Interviewer: What surface does this antibody Fv cover?

Designer: A patch of loops and neighbouring strands on a Bacillus SpaA-like prealbumin fold domain-containing protein. Every structure and binding outcome here is computed rather than measured.

Interviewer: The target sequence is: MINDLKTGAVQLTKLGEKDDVLEGAEFKLVDANGKEIKTGLVTDQNGKIIVNDLKPGTYQFVETKAPFGHELDETPVTFAIPFNPEKLVSV

The starting design is: VH: EVQLQQSGAELVKPGASVKLSCTASGFTLTDYAIHWVKQRPEQGLEWIGRIDPKNGDTRYDPKFQGKATITADTSSNSAYLQVSSLTSEDTAVYYCARPPDHDDDDDYWGQGTSVTVSS VL: DIQMTQTTSSLSASLGDRVTISCRASQDIKSGLNWYQQKPDGTVKLLIYYAKNLQSGVPSRFSGSGSGTDYSLTISNLEQEDVATYFCQQDFSLPHTFGGGTKLEIK

A model of the two together, with the target as the first chain:
């Protein structure tokens, strides 16, 4: 039996020390327990990644490759998709 | 039948190390995150850390960084918790667990391993 | 670290009662909250995940509620098998952390 679940989306923005956007950073997306959901996510020319179709739950972005000229920062960026999501989550 | 079977009770001396095992039946252990939880006598549960599926990355509570080491081994279908430089604070029951994830709603806990650190 | 507080360390209730166990997080955990049951023999199992989702095989008399920093577990029609210690746990942020537990007894 399959019920349609409402899903949400998230936008990540990668910024440098001068608040400039950073293209070319690679990330993975994992759930609260470390299960990989998506890999190979790369920030675009506006320093952004958008991921759609996420079920309600807790997630983390983890940088897997630093943008050119920068050091890798593997600190997880945590966000949640709420029940009945209506807005893009921004991190 | 799916289960996590933990190694037997340990009586150890201060300053030593102990390595506890957690063996999976009915699933491939390294396909799932395995968490370790500590419970001191008459006290609550304390998350130690986890080992992530496939790649084997580990995450620890800072309180256990350098004290605890989590590993996993595909050939034995087991995860391990090593606790080093034992003191009386390490006397506890240690649990392994496979919590639900994005792809699998099942929850499994081992039966716990009692470690007693005694002079 | 996110601290999880269960201010009631023990409570006593009668068979058939409805009991509510509270849990407070030190910061918003966005419903990343689980409830675990530990029986007197040490057996641990998950009851509720992501604040209000009932784990498979758990009786429907268990329910979870709350958001933000304040969460609750409710047990309706209390049964003898519900004698246990109940722990909340957040998995929103590393390190995952447990509340101190609430021991439930039948009087």

Numbering runs sequentially along each chain. Do light-chain K30I and K52P together make the binder stick better?

Designer: The lysines rest against target A80 and F83, respectively. Predicted binding stays roughly level, so the start remains our working design. Isoleucine and proline keep those contacts, suggesting neither contact needs a charge.

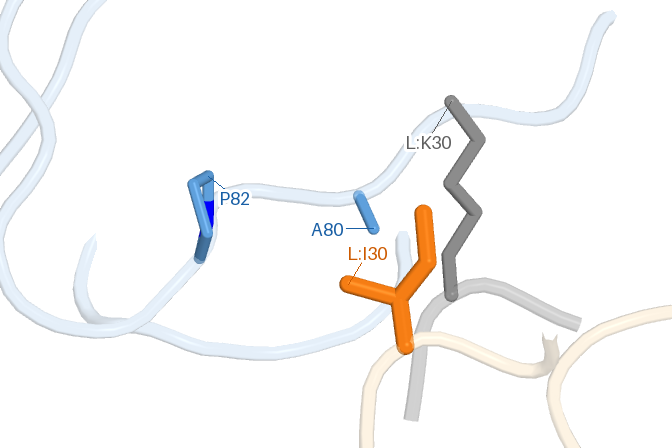
Light-chain K30I beside target A80 and P82, with the old side chain gray, the new one orange and target residues blue. Throughout, dashed lines are the polar contacts of just the one model drawn; some don't hold up in repeat predictions, and the text doesn't count them.

Interviewer: Suppose heavy-chain D101K is introduced. What happens?

Designer: This CDR-H3 aspartate lies against target K35, near the similarly charged target D31. Predicted binding weakens sharply. No reliable pose emerges, but repulsion from target K35 may outweigh any attraction to target D31.

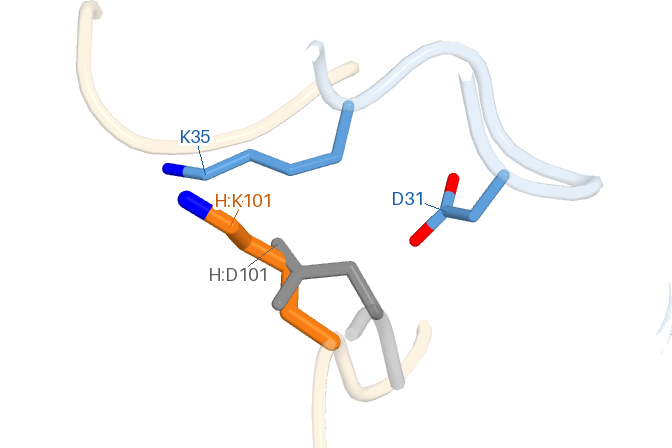
Heavy-chain D101K laid onto the earlier pose, with target D31 and K35.

Interviewer: What does heavy-chain P99N do to affinity?

Designer: The proline sits against target N33. The swap greatly reduces predicted affinity and leaves the pose uncertain. Proline's rigid ring may hold CDR-H3 in shape.

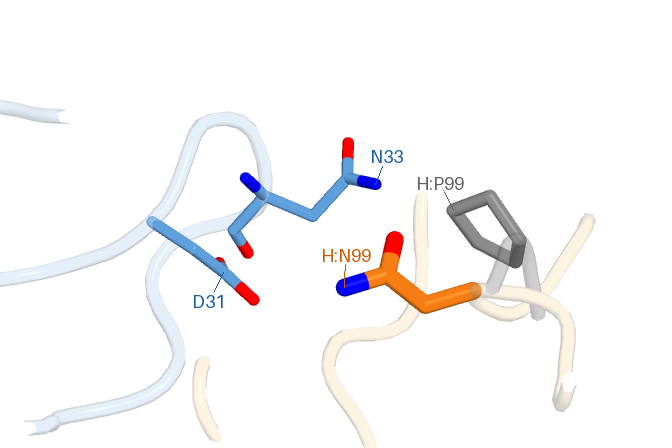
Heavy-chain P99N laid onto the earlier pose, with target D31 and N33.

Interviewer: Is the heavy-chain D57N design a stronger binder?

Designer: The aspartate forms a salt bridge with target K28. The design is predicted to bind about as well. Asparagine makes no lasting contact, so the bridge seems dispensable.

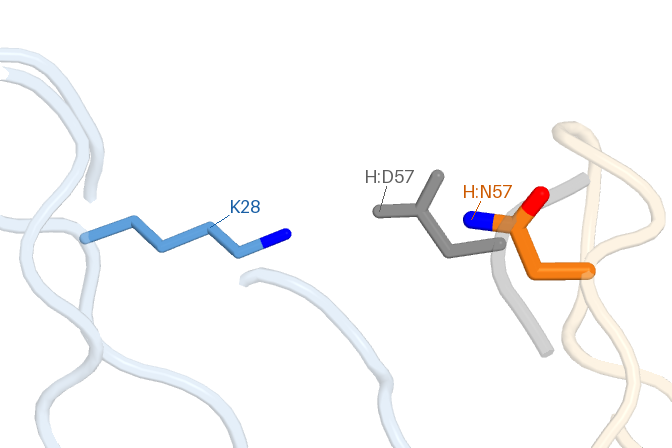
Heavy-chain D57N with target K28.

Interviewer: Does light-chain K52V help it stick?

Designer: That lysine leans on target F83. Modelled binding hardly moves. Valine loses the contact, which suggests the lysine contributes little.

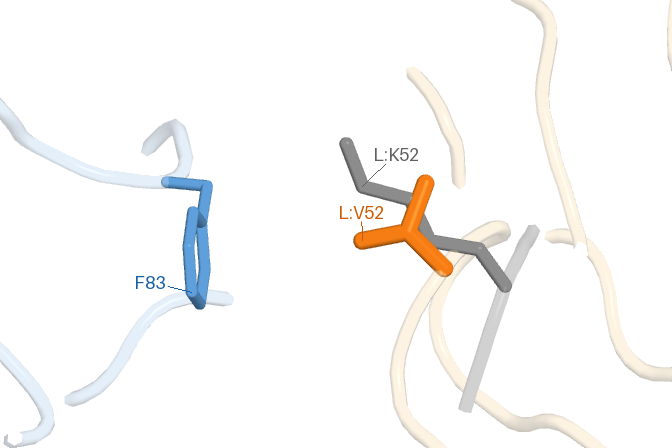
Light-chain K52V with target F83.

Interviewer: What would happen with light-chain F92W?

Designer: The phenylalanine covers target T58 and T78. Little change in binding is expected. Tryptophan also reaches target F79 and A80, and heavy-chain H35 gains a hydrogen bond to target N33's backbone, but light-chain K30 loses target A80. These changes may cancel.

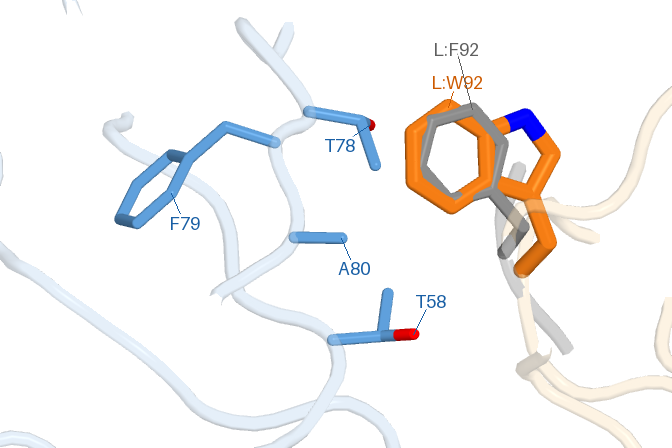
Light-chain F92W with target T58, T78, F79 and A80.

Interviewer: How does light-chain S31Y affect affinity?

Designer: This CDR-L1 serine has no consistent target contact. The swap raises predicted affinity and enters the working design. Tyrosine reaches target F83, probably burying hydrophobic surface that serine is too short to cover.

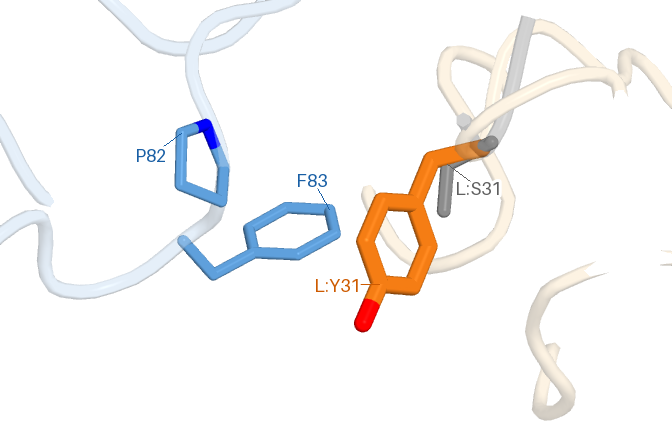
Light-chain S31Y with target P82 and F83.

Interviewer: Does heavy-chain P100I give a stronger binder?

Designer: This proline's backbone hydrogen-bonds to target N33. Predicted binding is similar, so proline stays. Isoleucine keeps the bond, and heavy-chain H35 gains one to target N33's backbone. The main chain seems to matter most here.

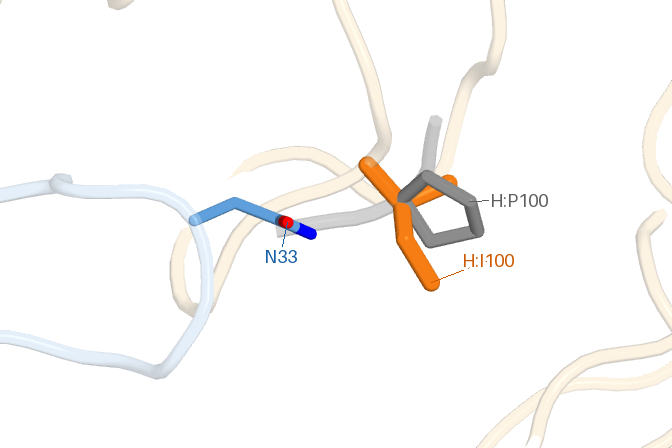
Heavy-chain P100I with target N33.

Interviewer: Do heavy-chain A33L and light-chain Y31D make it stick better?

Designer: The alanine grazes target N33, while the tyrosine covers target F83. Predicted binding gets worse. Leucine contacts target N33, G34 and K35, but aspartate abandons target F83, which light-chain N53 now touches. Heavy-chain R50 also loses target A32 and N33. Either swap could be responsible, and neither is kept.

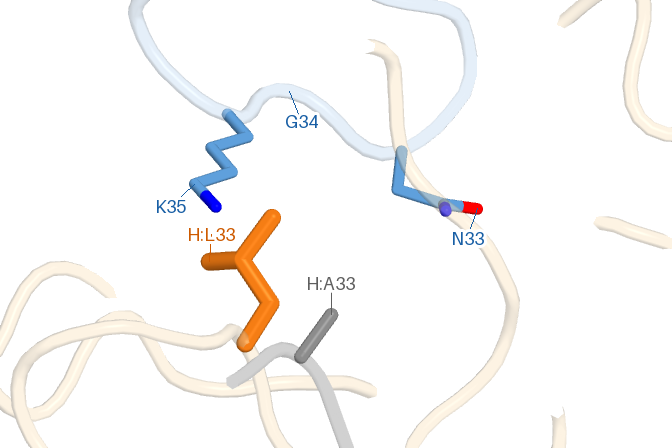
Heavy-chain A33L with target N33, G34 and K35.

Interviewer: Suppose heavy-chain R50L and light-chain L54H come in together?

Designer: The arginine hydrogen-bonds to the backbone of target A32 and N33; light-chain L54 has no regular target partner. Predicted binding changes little, so neither carries forward. The new leucine only brushes target N33 and G34, histidine finds no partner, and heavy-chain D103 loses its salt bridge to target K35. New contacts from heavy-chain D31, A33 and H35 to that loop may compensate.

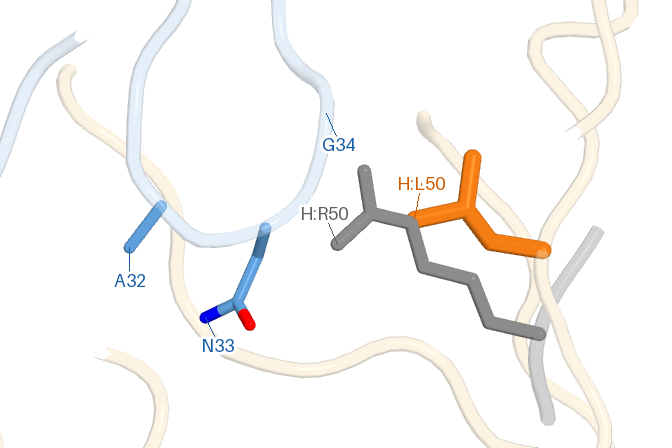
Heavy-chain R50L with target A32, N33 and G34.

Interviewer: What do heavy-chain D101E and light-chain Y50V do to affinity?

Designer: In the working design, the aspartate forms a salt bridge with target K35. The tyrosine lies across target P56, G57 and F83, hydrogen-bonding to the backbone of target G57 and I81. Computed affinity falls steeply. Glutamate keeps the bridge, whereas valine only touches target G57. That points toward the lost tyrosine, though the pair doesn't isolate it.

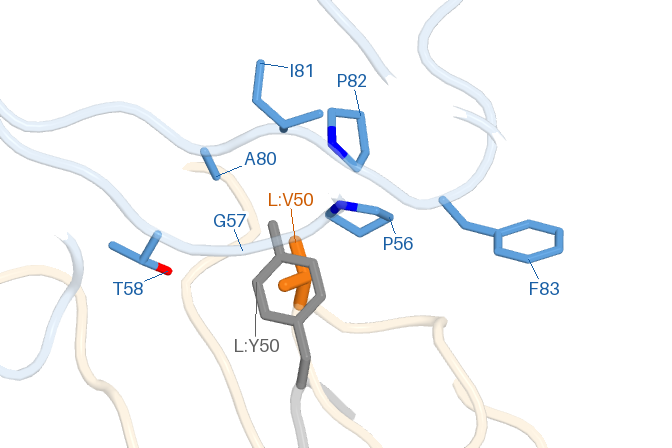
Light-chain Y50V with target P56, G57, I81 and F83 among its neighbours.

Interviewer: Is light-chain Y50M a stronger binder?

Designer: It replaces the same tyrosine, and is predicted to bind about as well, so tyrosine stays. Methionine covers target P56 and G57 without the hydrogen bonds. Light-chain Y31 shifts to target P82, light-chain N53 takes over target F83, and heavy-chain D105 pairs with target K55 as heavy-chain H102 stops packing there. A long, flexible side chain may suffice when its neighbours adjust.

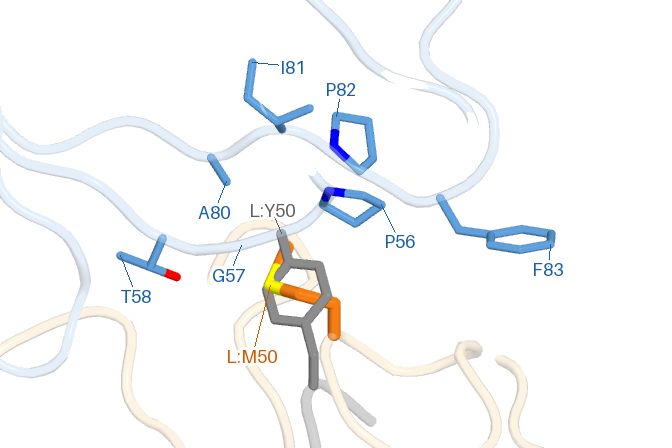
Light-chain Y50M with target P56, G57, P82 and F83 among its neighbours.

Interviewer: Does heavy-chain H102L improve its grip?

Designer: The histidine nestles against target D31, I37, K55 and Y59, and its backbone hydrogen-bonds to target D31 and K55. Predicted binding worsens, so histidine stays. Leucine keeps everything except the packing against target K55. The previous design tolerates that loss, so contacts alone don't explain this.

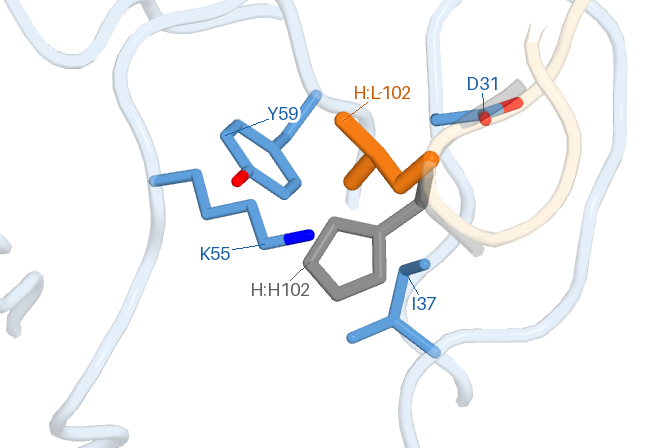
Heavy-chain H102L with target D31, I37, K55 and Y59.

Interviewer: What if heavy-chain T30K and light-chain K52R are introduced?

Designer: The threonine has no stable target contact, and light-chain K52 touches target F83. Predicted binding improves, and both swaps join the working design. The new lysine finds no partner, while arginine still meets target F83. The contacts don't explain the gain, and neither swap can take sole credit.

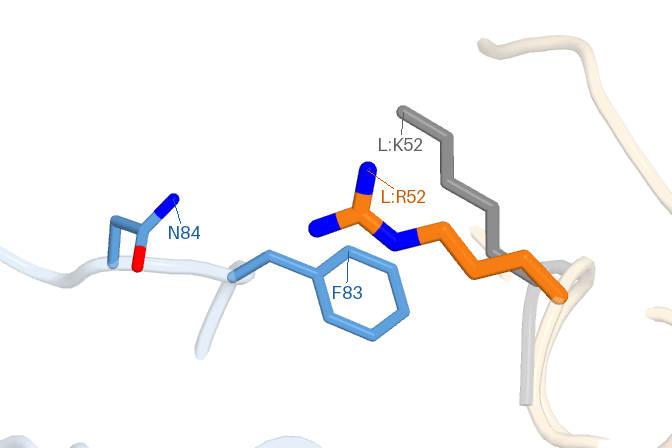
Light-chain K52R with target F83 and N84.

Interviewer: What does heavy-chain A33V do to affinity?

Designer: The alanine now rests on target N33. The swap raises predicted affinity and is kept. Valine contacts target G34 and K35; elsewhere, heavy-chain R59 gains a hydrogen bond to target E74's backbone, and heavy-chain H102 stops packing against target D31. A compact branched side chain plausibly fits this loop well. Leucine appears only alongside another swap, so we can't call it too large.

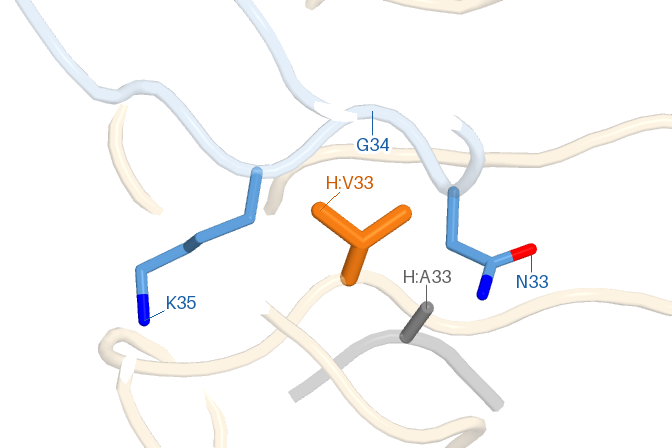
Heavy-chain A33V with target N33, G34 and K35.

Interviewer: Is the design with heavy-chain P99T and D101L stronger?

Designer: The proline meets target N33, and the aspartate pairs with target K35. The design is predicted to be far weaker, with no dependable pose. Lost rigidity and lost charge pairing could both contribute.

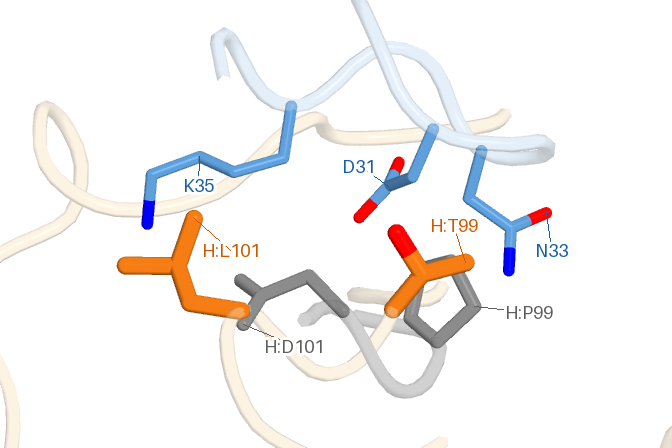
Heavy-chain P99T and D101L laid onto the earlier pose, with target D31, N33 and K35.

Interviewer: Does heavy-chain P99Y make it stick better?

Designer: Again the proline starts against target N33. Predicted binding is much worse. Tyrosine only skims that residue. Despite some new contacts nearby, hydrogen bonds disappear from heavy-chain P100 to target N33 and from light-chain H96 to target A32. As with asparagine and threonine, losing proline's geometry is a likely cause.

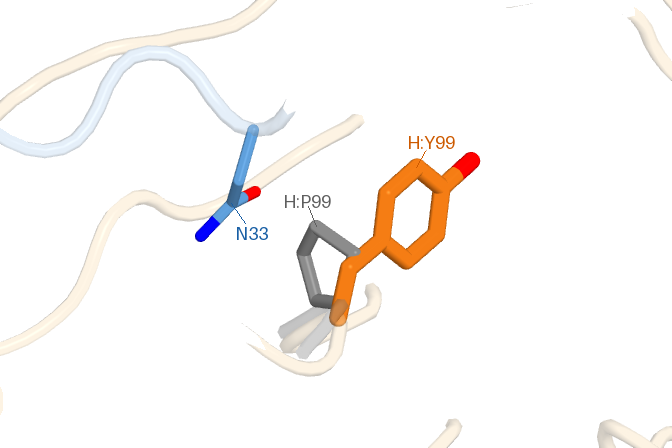
Heavy-chain P99Y with target N33.

Interviewer: Which design comes out best overall?

Designer: The one carrying heavy-chain T30K and A33V with light-chain S31Y and K52R, predicted to bind far better than the start. Its sequence is: VH: EVQLQQSGAELVKPGASVKLSCTASGFTLKDYVIHWVKQRPEQGLEWIGRIDPKNGDTRYDPKFQGKATITADTSSNSAYLQVSSLTSEDTAVYYCARPPDHDDDDDYWGQGTSVTVSS VL: DIQMTQTTSSLSASLGDRVTISCRASQDIKYGLNWYQQKPDGTVKLLIYYARNLQSGVPSRFSGSGSGTDYSLTISNLEQEDVATYFCQQDFSLPHTFGGGTKLEIK

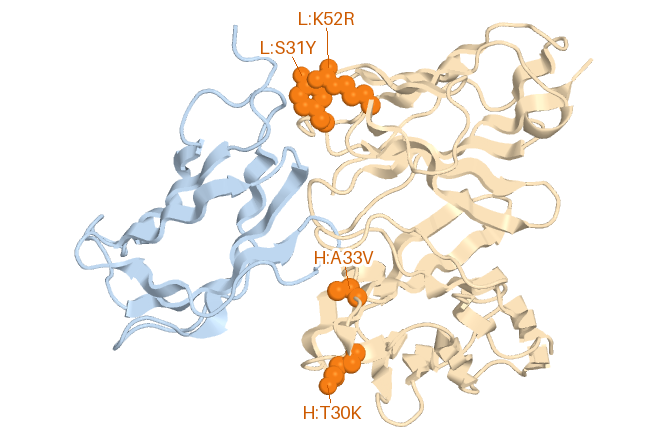
The final complex, with the target pale blue, the binder pale orange and side chains that differ from the start as orange spheres.

Interviewer: So what does this target want from a binder?

Designer: Around target D31 through I37, the predictions favor rigid heavy-chain P99, histidine at heavy-chain 102, compact hydrophobic heavy-chain V33, and acidic heavy-chain D101 facing target K35. Around target P56, G57 and F83, they favor aromatic light-chain Y31 and a side chain with reach, tyrosine or methionine, at light-chain 50. Heavy-chain K30 and light-chain R52 are supported only as a pair.

They argue against replacing heavy-chain P99, against lysine at heavy-chain 101 or leucine at heavy-chain 102, and, less certainly, against valine at light-chain 50 or aspartate at light-chain 31.